# Substitutions in a minibinder against a Friedmanniomyces DUF1772 protein

The target is a DUF1772 domain-containing protein from Friedmanniomyces.

Target sequence: MDSIIAAKLVSISSAFILSGYMLSPSQNTLPLLYPQPASVSTVLFRGVFNRGAALVIPVTGLSVAASAYLAYTAPTGSTERTLWAVSGAVTFAMLPMTQVVMMPGIHRLMDLSSGEASAQQKAAASGELLKLLKAWAAQNWVRVAMSGAGGLLGLYAMHLKEL

Starting binder: NEEEEIEKAMEELRKAQIEFLKQIIKVIKLIAKIASKKAKGEPPDPEDEEELDKLVDQLLKLMAKAGTKMVKLAVLVAKSGSKEAYEKFLMFF

In silico complex, binder last:
């Protein structure tokens, strides 16, 4: 298989796989946690996040590496180069978004998951726990959109090349 | 020591990620400016197209820099064998 064709397939397919995978926690998993006791919801959130991150890291790496390769091989100054560069960059940017936007909520949820039952019950009774879970789900929807946009930009780059 | 090395690598990655975010904002803003002129039927400024090339080159450079620091941190965490370090690494993502 030609390396350019392979890189296009890897870049686009992995970006959409990533987007669909991350959609599931926000749409499906976390809403099931909202009515649960704090001892269940905090522990399961820890599992969702840790298992999610373990897949998100390598799949993002594949998509971004493929897009960067395509950008580097494209003619300097071309629209094709810009599209592959931005495709990879938008997908990659969801990672620092976690650090800048999501981390305070993640940190608090992780502390609760390993904390005492009294702390968990207090967070649940005050409404803090539900607020944290809903905020994470909403923020994660933005990550879903970022990786989806990365995939769409790659598709657009391929469309323009065909013209 | 291992803990200091990992902590330093985490800070370097954080700085590289911020640098990258600032750059992608610049690129997107310039693309939006060029697209806005096109939507109005105006020709793009040659200076803006030259600047876009420069910003895209720098974007790729900063993305590679952040990716390299991410791999370095991952290797250090793996060599440490520490579950605590691994969990901190996952929280980066």
């Amino acid at each position: 298989m030609d390396s350019i064709i392979a890189a296009k397939l890897v870049s686009i397919s992995s970006a959409f796989i990533l987007s669909g995978y991350m959609l599931s926690p926000s749409q499906n998993t976390l809403p099931l946690l909202y009515p649960q006791p704090a001892s269940v919801s905090t522990v399961l959130f820890r599992g969702v996040f840790n298992r999610g991150a373990a897949l998100v890291i390598p799949v993002t790496g594949l998509s971004v590496a493929a897009s960067a390769y395509l950008a580097y091989t494209a003619p300097t100054g071309s629209t094709e180069r810009t599209l592959w560069a931005v495709s990879g960059a938008v997908t990659f940017a969801m990672l620092p978004m976690t650090q800048v936007v999501m981390m305070p909520g993640i940190h608090r949820l992780m502390d609760l998951s390993s904390g005492e039952a009294s702390a968990q019950q207090k967070a649940a009774a005050s409404g803090e726990l539900l607020k944290l879970l809903k905020a994470w789900a909403a923020q994660n929807w933005v990550r879903v959109a970022m990786s989806g946009a990365g995939g769409l930009l790659g598709l657009y780059a391929m469309h323009l090349k065909e013209l | 020591n291992e803990e200091e090395e990992i902590e330093k690598a985490m800070e370097e990655l954080r700085k590289a990620q911020i640098e990258f975010l600032k750059q992608i904002i610049k690129v997107i803003k310039l693309i939006a400016k060029i697209a806005s002129k096109k939507a109005k039927g105006e020709p793009p400024d040659p200076e803006d197209e030259e600047e876009l090339d420069k910003l895209v080159d720098q974007l790729l450079k900063l993305m590679a820099k952040a990716g390299t620091k991410m791999v370095k941190l991952a290797v250090l965490v793996a060599k440490s064998g520490s579950k605590e370090a691994y969990e901190k690494f996952l929280m980066f993502f």

All structures and outcomes here are computational predictions, judged at the interface rather than measured.

## Contacts along the binder's helices

The first mutant combined F20M and A66I, with the starting design as the reference. Binder F20, in helix 1, lay across target A89, F92, A93 and P96, while A66 in helix 2 touched target F92. The mutant underperformed in silico. I66 kept its partner, but M20 lost A93 and P96, suggesting that a flexible chain covered this nonpolar patch less well than a ring.

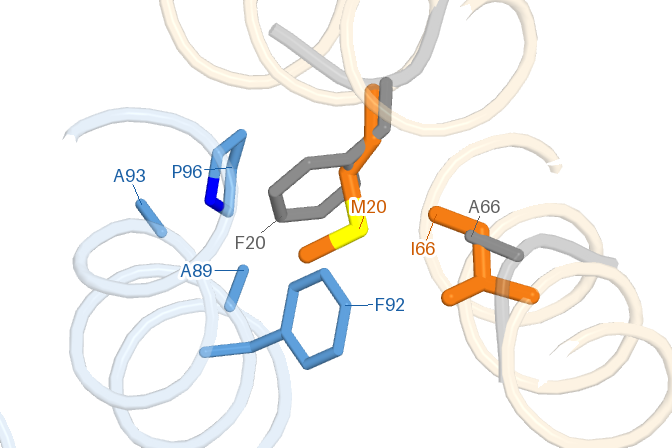
F20M and A66I beside target A89, F92, A93 and P96, with old side chains gray, new ones orange and target residues blue. Here and below, any dashes link polar atoms that lie close in one sampled model; the text follows the consensus of the predictions, so the two can differ.

Next came A35E and D53E. Binder A35 in helix 1 had no consistent partner, and D53 in helix 2 rested against target G77. Predicted affinity was essentially unchanged, so the reference stayed. E35 remained off the interface, and the longer E53 also reached target T76, to no evident benefit.

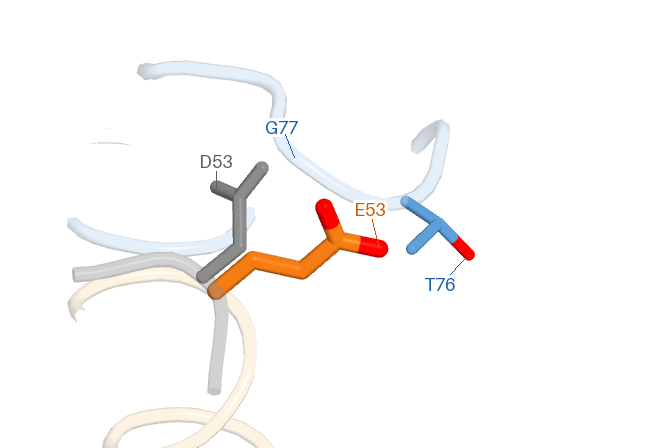
D53E beside target T76 and G77.

V56A and F92W altered a helix 2 valine touching target T82 and a helix 3 phenylalanine touching target Q99. The modelled interface deteriorated. Both replacements kept those partners, but binder L60 lost target Y72, and binder F93 lost its backbone hydrogen bond to target T98. The size changes may have disturbed neighboring residues.

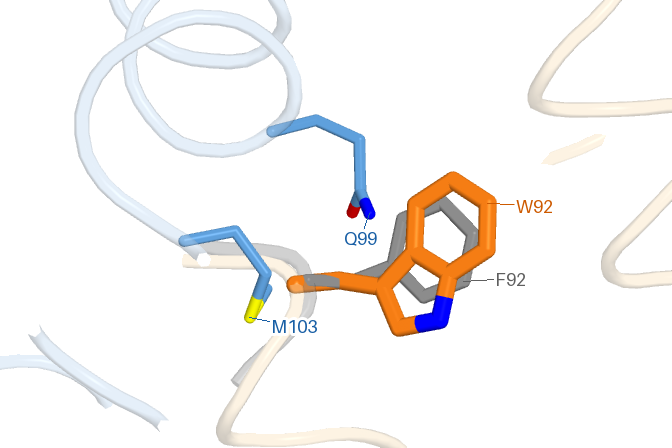
F92W near target Q99 and M103.

## The binder's C-terminus and helices 1 and 2

R14G was paired with F93T. Binder R14 in helix 1 only grazed target Q99, whereas the terminal F93 lay against target I57 and L95 and made backbone hydrogen bonds to T98 and R143. This mutant outperformed the starting design in silico and became the reference. G14 still grazed Q99, and T93 retained only I57, but binder Q17 gained a hydrogen bond to Q99, while binder E87 gained one to target N50 and a contact with M110. Removing bulk perhaps let the helices settle, though neither substitution can be credited alone.

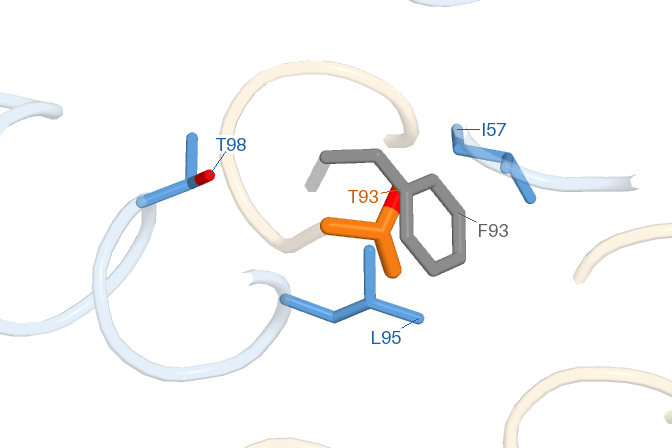
F93T with target I57, L95 and T98.

F20Y and D57N changed the ring on the target's A89–P96 patch and the helix 2 aspartate that formed a salt bridge with target R81. Predicted affinity was much lower. Y20 kept the ring's contacts and added a hydrogen bond to the A89 backbone, while N57 made only a hydrogen bond to R81. Losing the charge pair, or crowding a hydroxyl into a nonpolar site, could explain the drop.

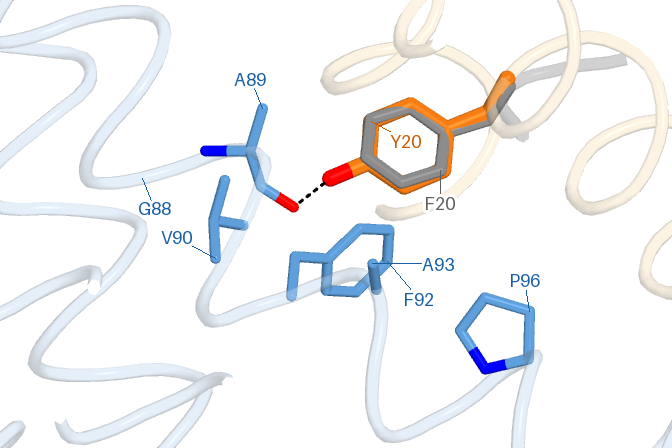
F20Y among target A89, F92, A93 and P96.

The next mutant carried D53Q and F92N. In the reference, binder D53 hydrogen-bonded to the backbone of target G77, and binder F92 touched target Q99 and M103. The result was a poorer modelled interface. Q53 traded its hydrogen bond for one to target T82, and N92 bonded to Q99 through its backbone but lost M103. The new polar contacts apparently did not repay what was given up.

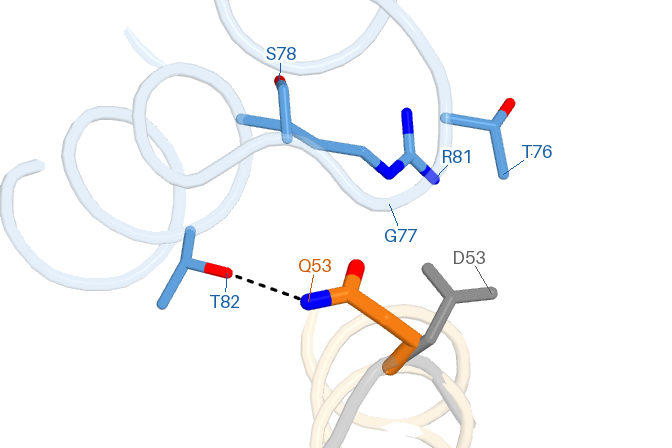
D53Q near target G77, R81 and T82.

I24L and M70I exchanged one hydrophobic residue for another at each site. Binder I24 in helix 1 met target A89, and M70 in helix 2 met target F92 and L95. Predicted affinity was higher, and both substitutions entered the reference. L24 kept A89 and I70 kept only F92, while backbone hydrogen bonds appeared from binder G14 to target Q99 and from binder T93 to target T98. A subtle change in seating seems more likely than any direct side-chain gain.

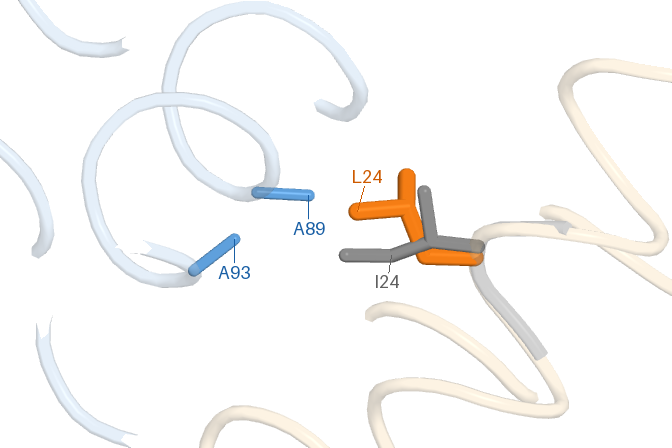
I24L beside target A89 and A93.

## Charged contacts and the nonpolar face

D57F and L60I replaced the binder's partner for target R81 and a helix 2 leucine resting on target A71 and A85. The modelled interface deteriorated sharply. I60 kept both alanines, but F57 scarcely reached R81. As with D57N, a large drop accompanied removal of the negative charge, which suggests that the salt bridge mattered.

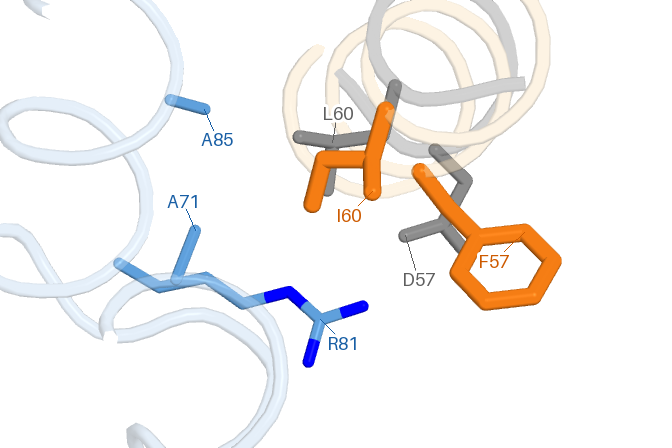
L60I and D57F with target A71, R81 and A85.

Y86H and M91T both fell in helix 3. Binder Y86 brushed target N50 and A54, while M91 nestled against target M103, I106, H107 and M110. The mutant underperformed the reference in silico. H86 had no lasting contact, and T91 only skimmed the site, probably because threonine was too short to fill it.

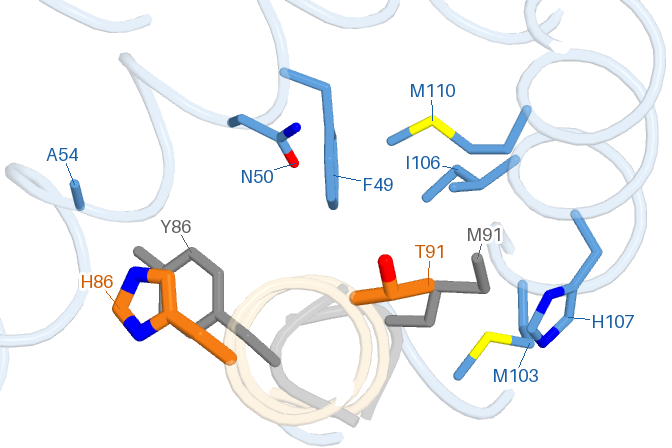
M91T and Y86H near target N50, A54, M103, I106, H107 and M110.

L59F came with E87D. Binder L59 in helix 2 touched target A89, and E87 in helix 3 formed a salt bridge with target R46, hydrogen-bonded to N50 and lay against M110. Predicted affinity fell steeply. F59 added target A85, but D87 lost all its steady contacts. Aspartate has the same charge with one less methylene, so reach appeared to matter, although the bulkier F59 may have contributed.

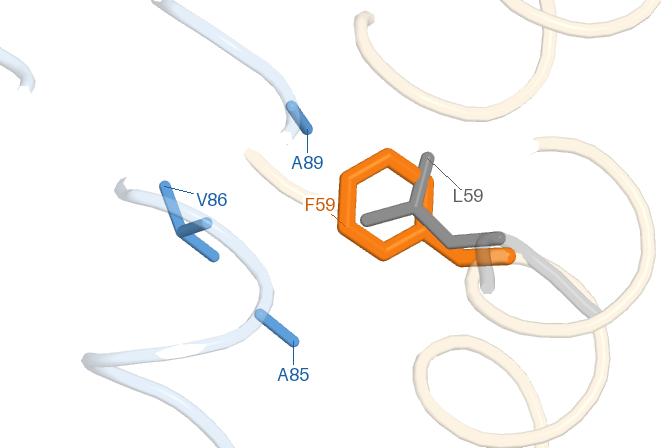
L59F beside target A85, V86 and A89.

Q17W and A66L enlarged two binder residues. Q17 in helix 1 touched target P96 and hydrogen-bonded to Q99, and A66 touched target F92. In silico, this mutant fell far short of the reference. W17 spread over target F92, L95 and P96 but gave up the hydrogen bond, while L66 still met F92. Binder F20 lost target P96, so the added bulk may have crowded an already occupied patch.

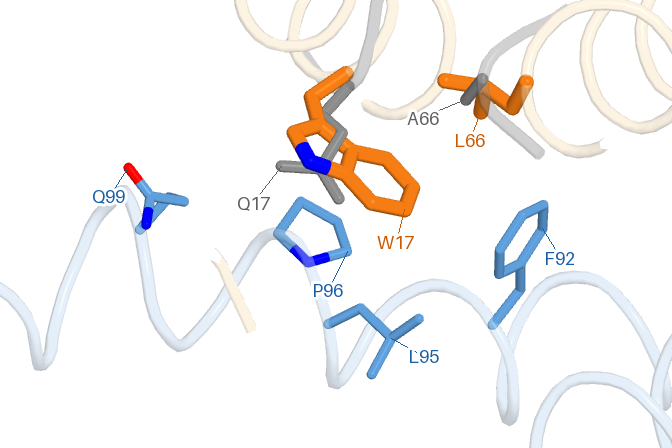
Q17W and A66L with target F92, L95, P96 and Q99.

## Helix 3 and accompanying sites in helices 1 and 2

I70F and M91R changed a binder isoleucine touching target F92 and the methionine against the target's M103–M110 stretch. The modelled interface worsened. F70 moved to target I57 and L95. R91 touched target F49, M103 and M110 and made a backbone hydrogen bond to Q99, but lost I106 and H107. Arginine had the length, yet its charge was probably ill suited to this largely nonpolar site.

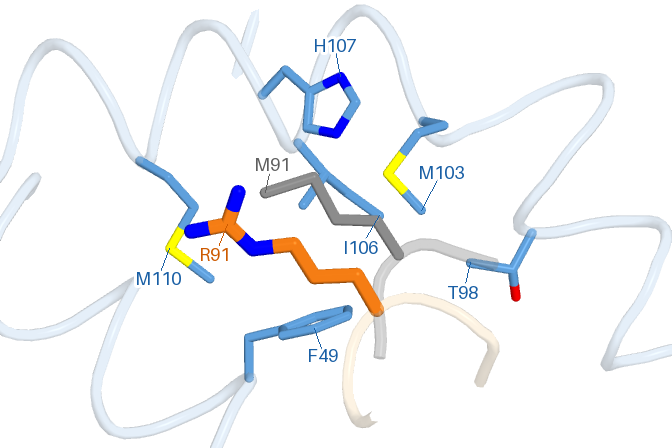
M91R among target F49, M103, I106, H107 and M110.

In the following mutant, I18R altered a helix 1 residue that lightly touched target Q99 and V100, and M91A changed the same methionine. Predicted affinity was lower. R18 merely brushed Q99, and A91 touched only target F49. Together with threonine and arginine, alanine pointed to a need for a long, uncharged side chain at binder position 91.

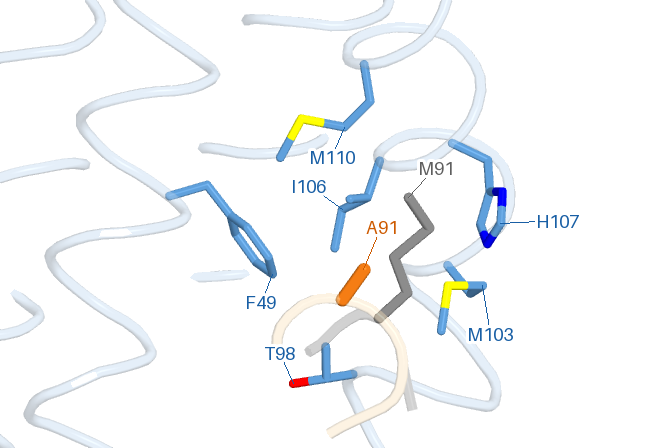
M91A with target F49, M103, I106, H107 and M110.

F89H and F92W changed two rings in helix 3. Binder F89 had marginal contact with target I57, and binder F92 touched target Q99 and M103. The pair underperformed in silico. In a shifted pose, H89 had no steady partner, while W92 contacted target F49, M103, H107 and M110 and hydrogen-bonded to N50 and, through its backbone, Q99. Binder E87 lost its bond to N50, so tryptophan may have displaced useful interactions, although the earlier F92W mutant fared worse without these new contacts.

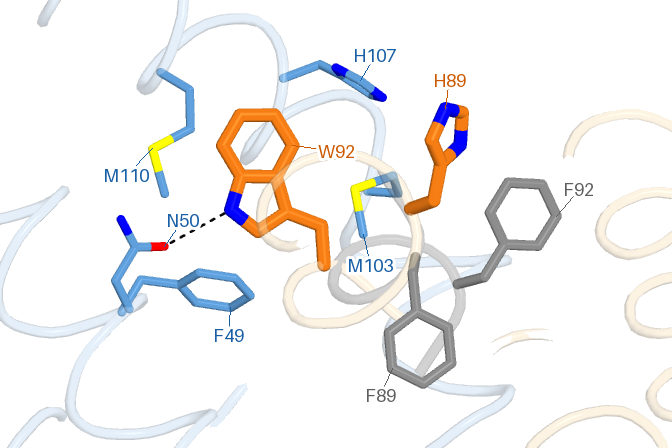
F92W and F89H near target F49, N50, M103, H107 and M110, with the old binder overlaid on the new pose.

L60M and E87H replaced the binder leucine on target A71 and A85 and the glutamate engaging target R46, N50 and M110. The modelled interface deteriorated. M60 added target Y72, but H87 only grazed N50. The extra nonpolar contact seemingly could not offset the missing salt bridge.

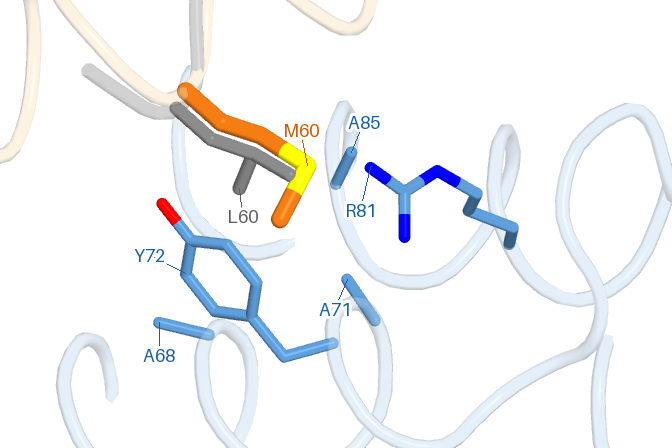
L60M with target A71, Y72 and A85.

L52Q, at a helix 2 residue just within reach of target T82, was combined with E87G at the binder's partner for R46. Predicted affinity declined. Q52 hydrogen-bonded to T82, whereas G87 made no stable contact. Glycine offered no charge to R46 and may also have loosened the helix.

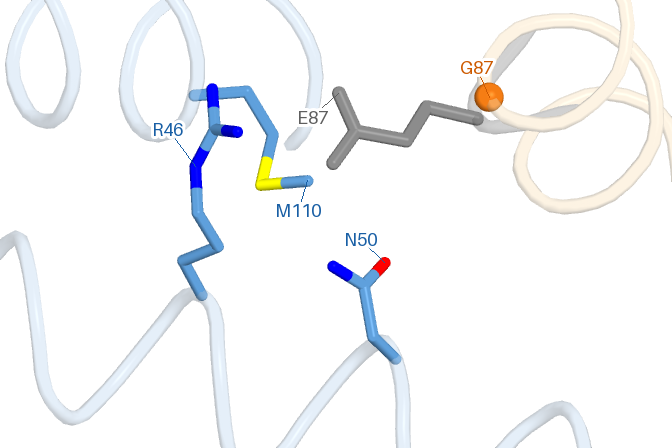
E87G near target R46, N50 and M110.

F20Q and E87A changed the binder ring on the target's A89–P96 patch and, again, the glutamate facing R46. The mutant underperformed by a wide margin in silico. Q20 retained only target F92, and A87 had no consistent partner. Weakening two separate anchors at once probably explained the size of the loss.

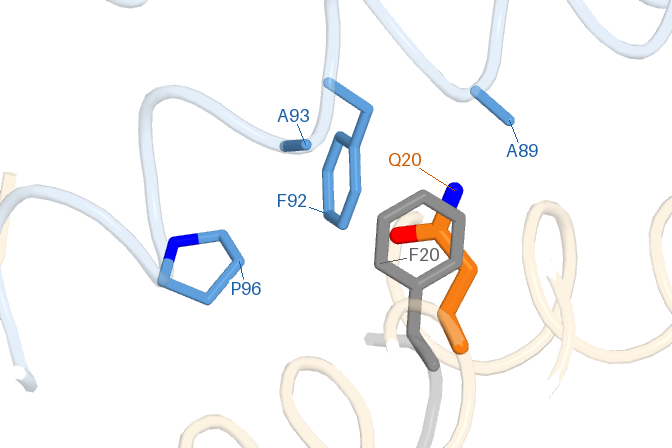
F20Q beside target A89, F92, A93 and P96.

## The interface as a whole

The best design carried R14G, I24L, M70I and F93T. Its interface was confidently modelled, and its predicted affinity was higher than that of the starting binder.

Final binder: NEEEEIEKAMEELGKAQIEFLKQLIKVIKLIAKIASKKAKGEPPDPEDEEELDKLVDQLLKLMAKAGTKIVKLAVLVAKSGSKEAYEKFLMFT

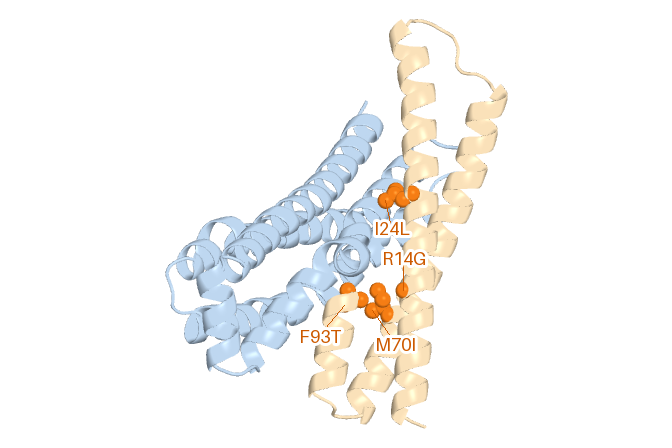
The final complex, with the target pale blue, the binder pale orange and side chains that differ from the start as orange spheres.

Because substitutions always came in pairs, the preferences at single positions are inferences. The predictions favor a nonpolar center, with binder F20 covering target A89, F92, A93 and P96, supported by aliphatic residues at 24, 59, 60 and 70, methionine at 63 and a small alanine at 66. They also favor binder M91 against target M103, I106, H107 and M110, with phenylalanine beside it at 92.

Around these patches, the predictions favor binder D57 opposite target R81, the full length of binder E87 opposite target R46 and N50, and binder Q17 beside target Q99. Small residues suited binder positions 14 and 93 when introduced together. The changes to avoid are removing either acid, shortening E87, making position 20 polar or flexible, shortening or charging position 91, and adding bulk at 17, 66 or 92, even when it brings new contacts.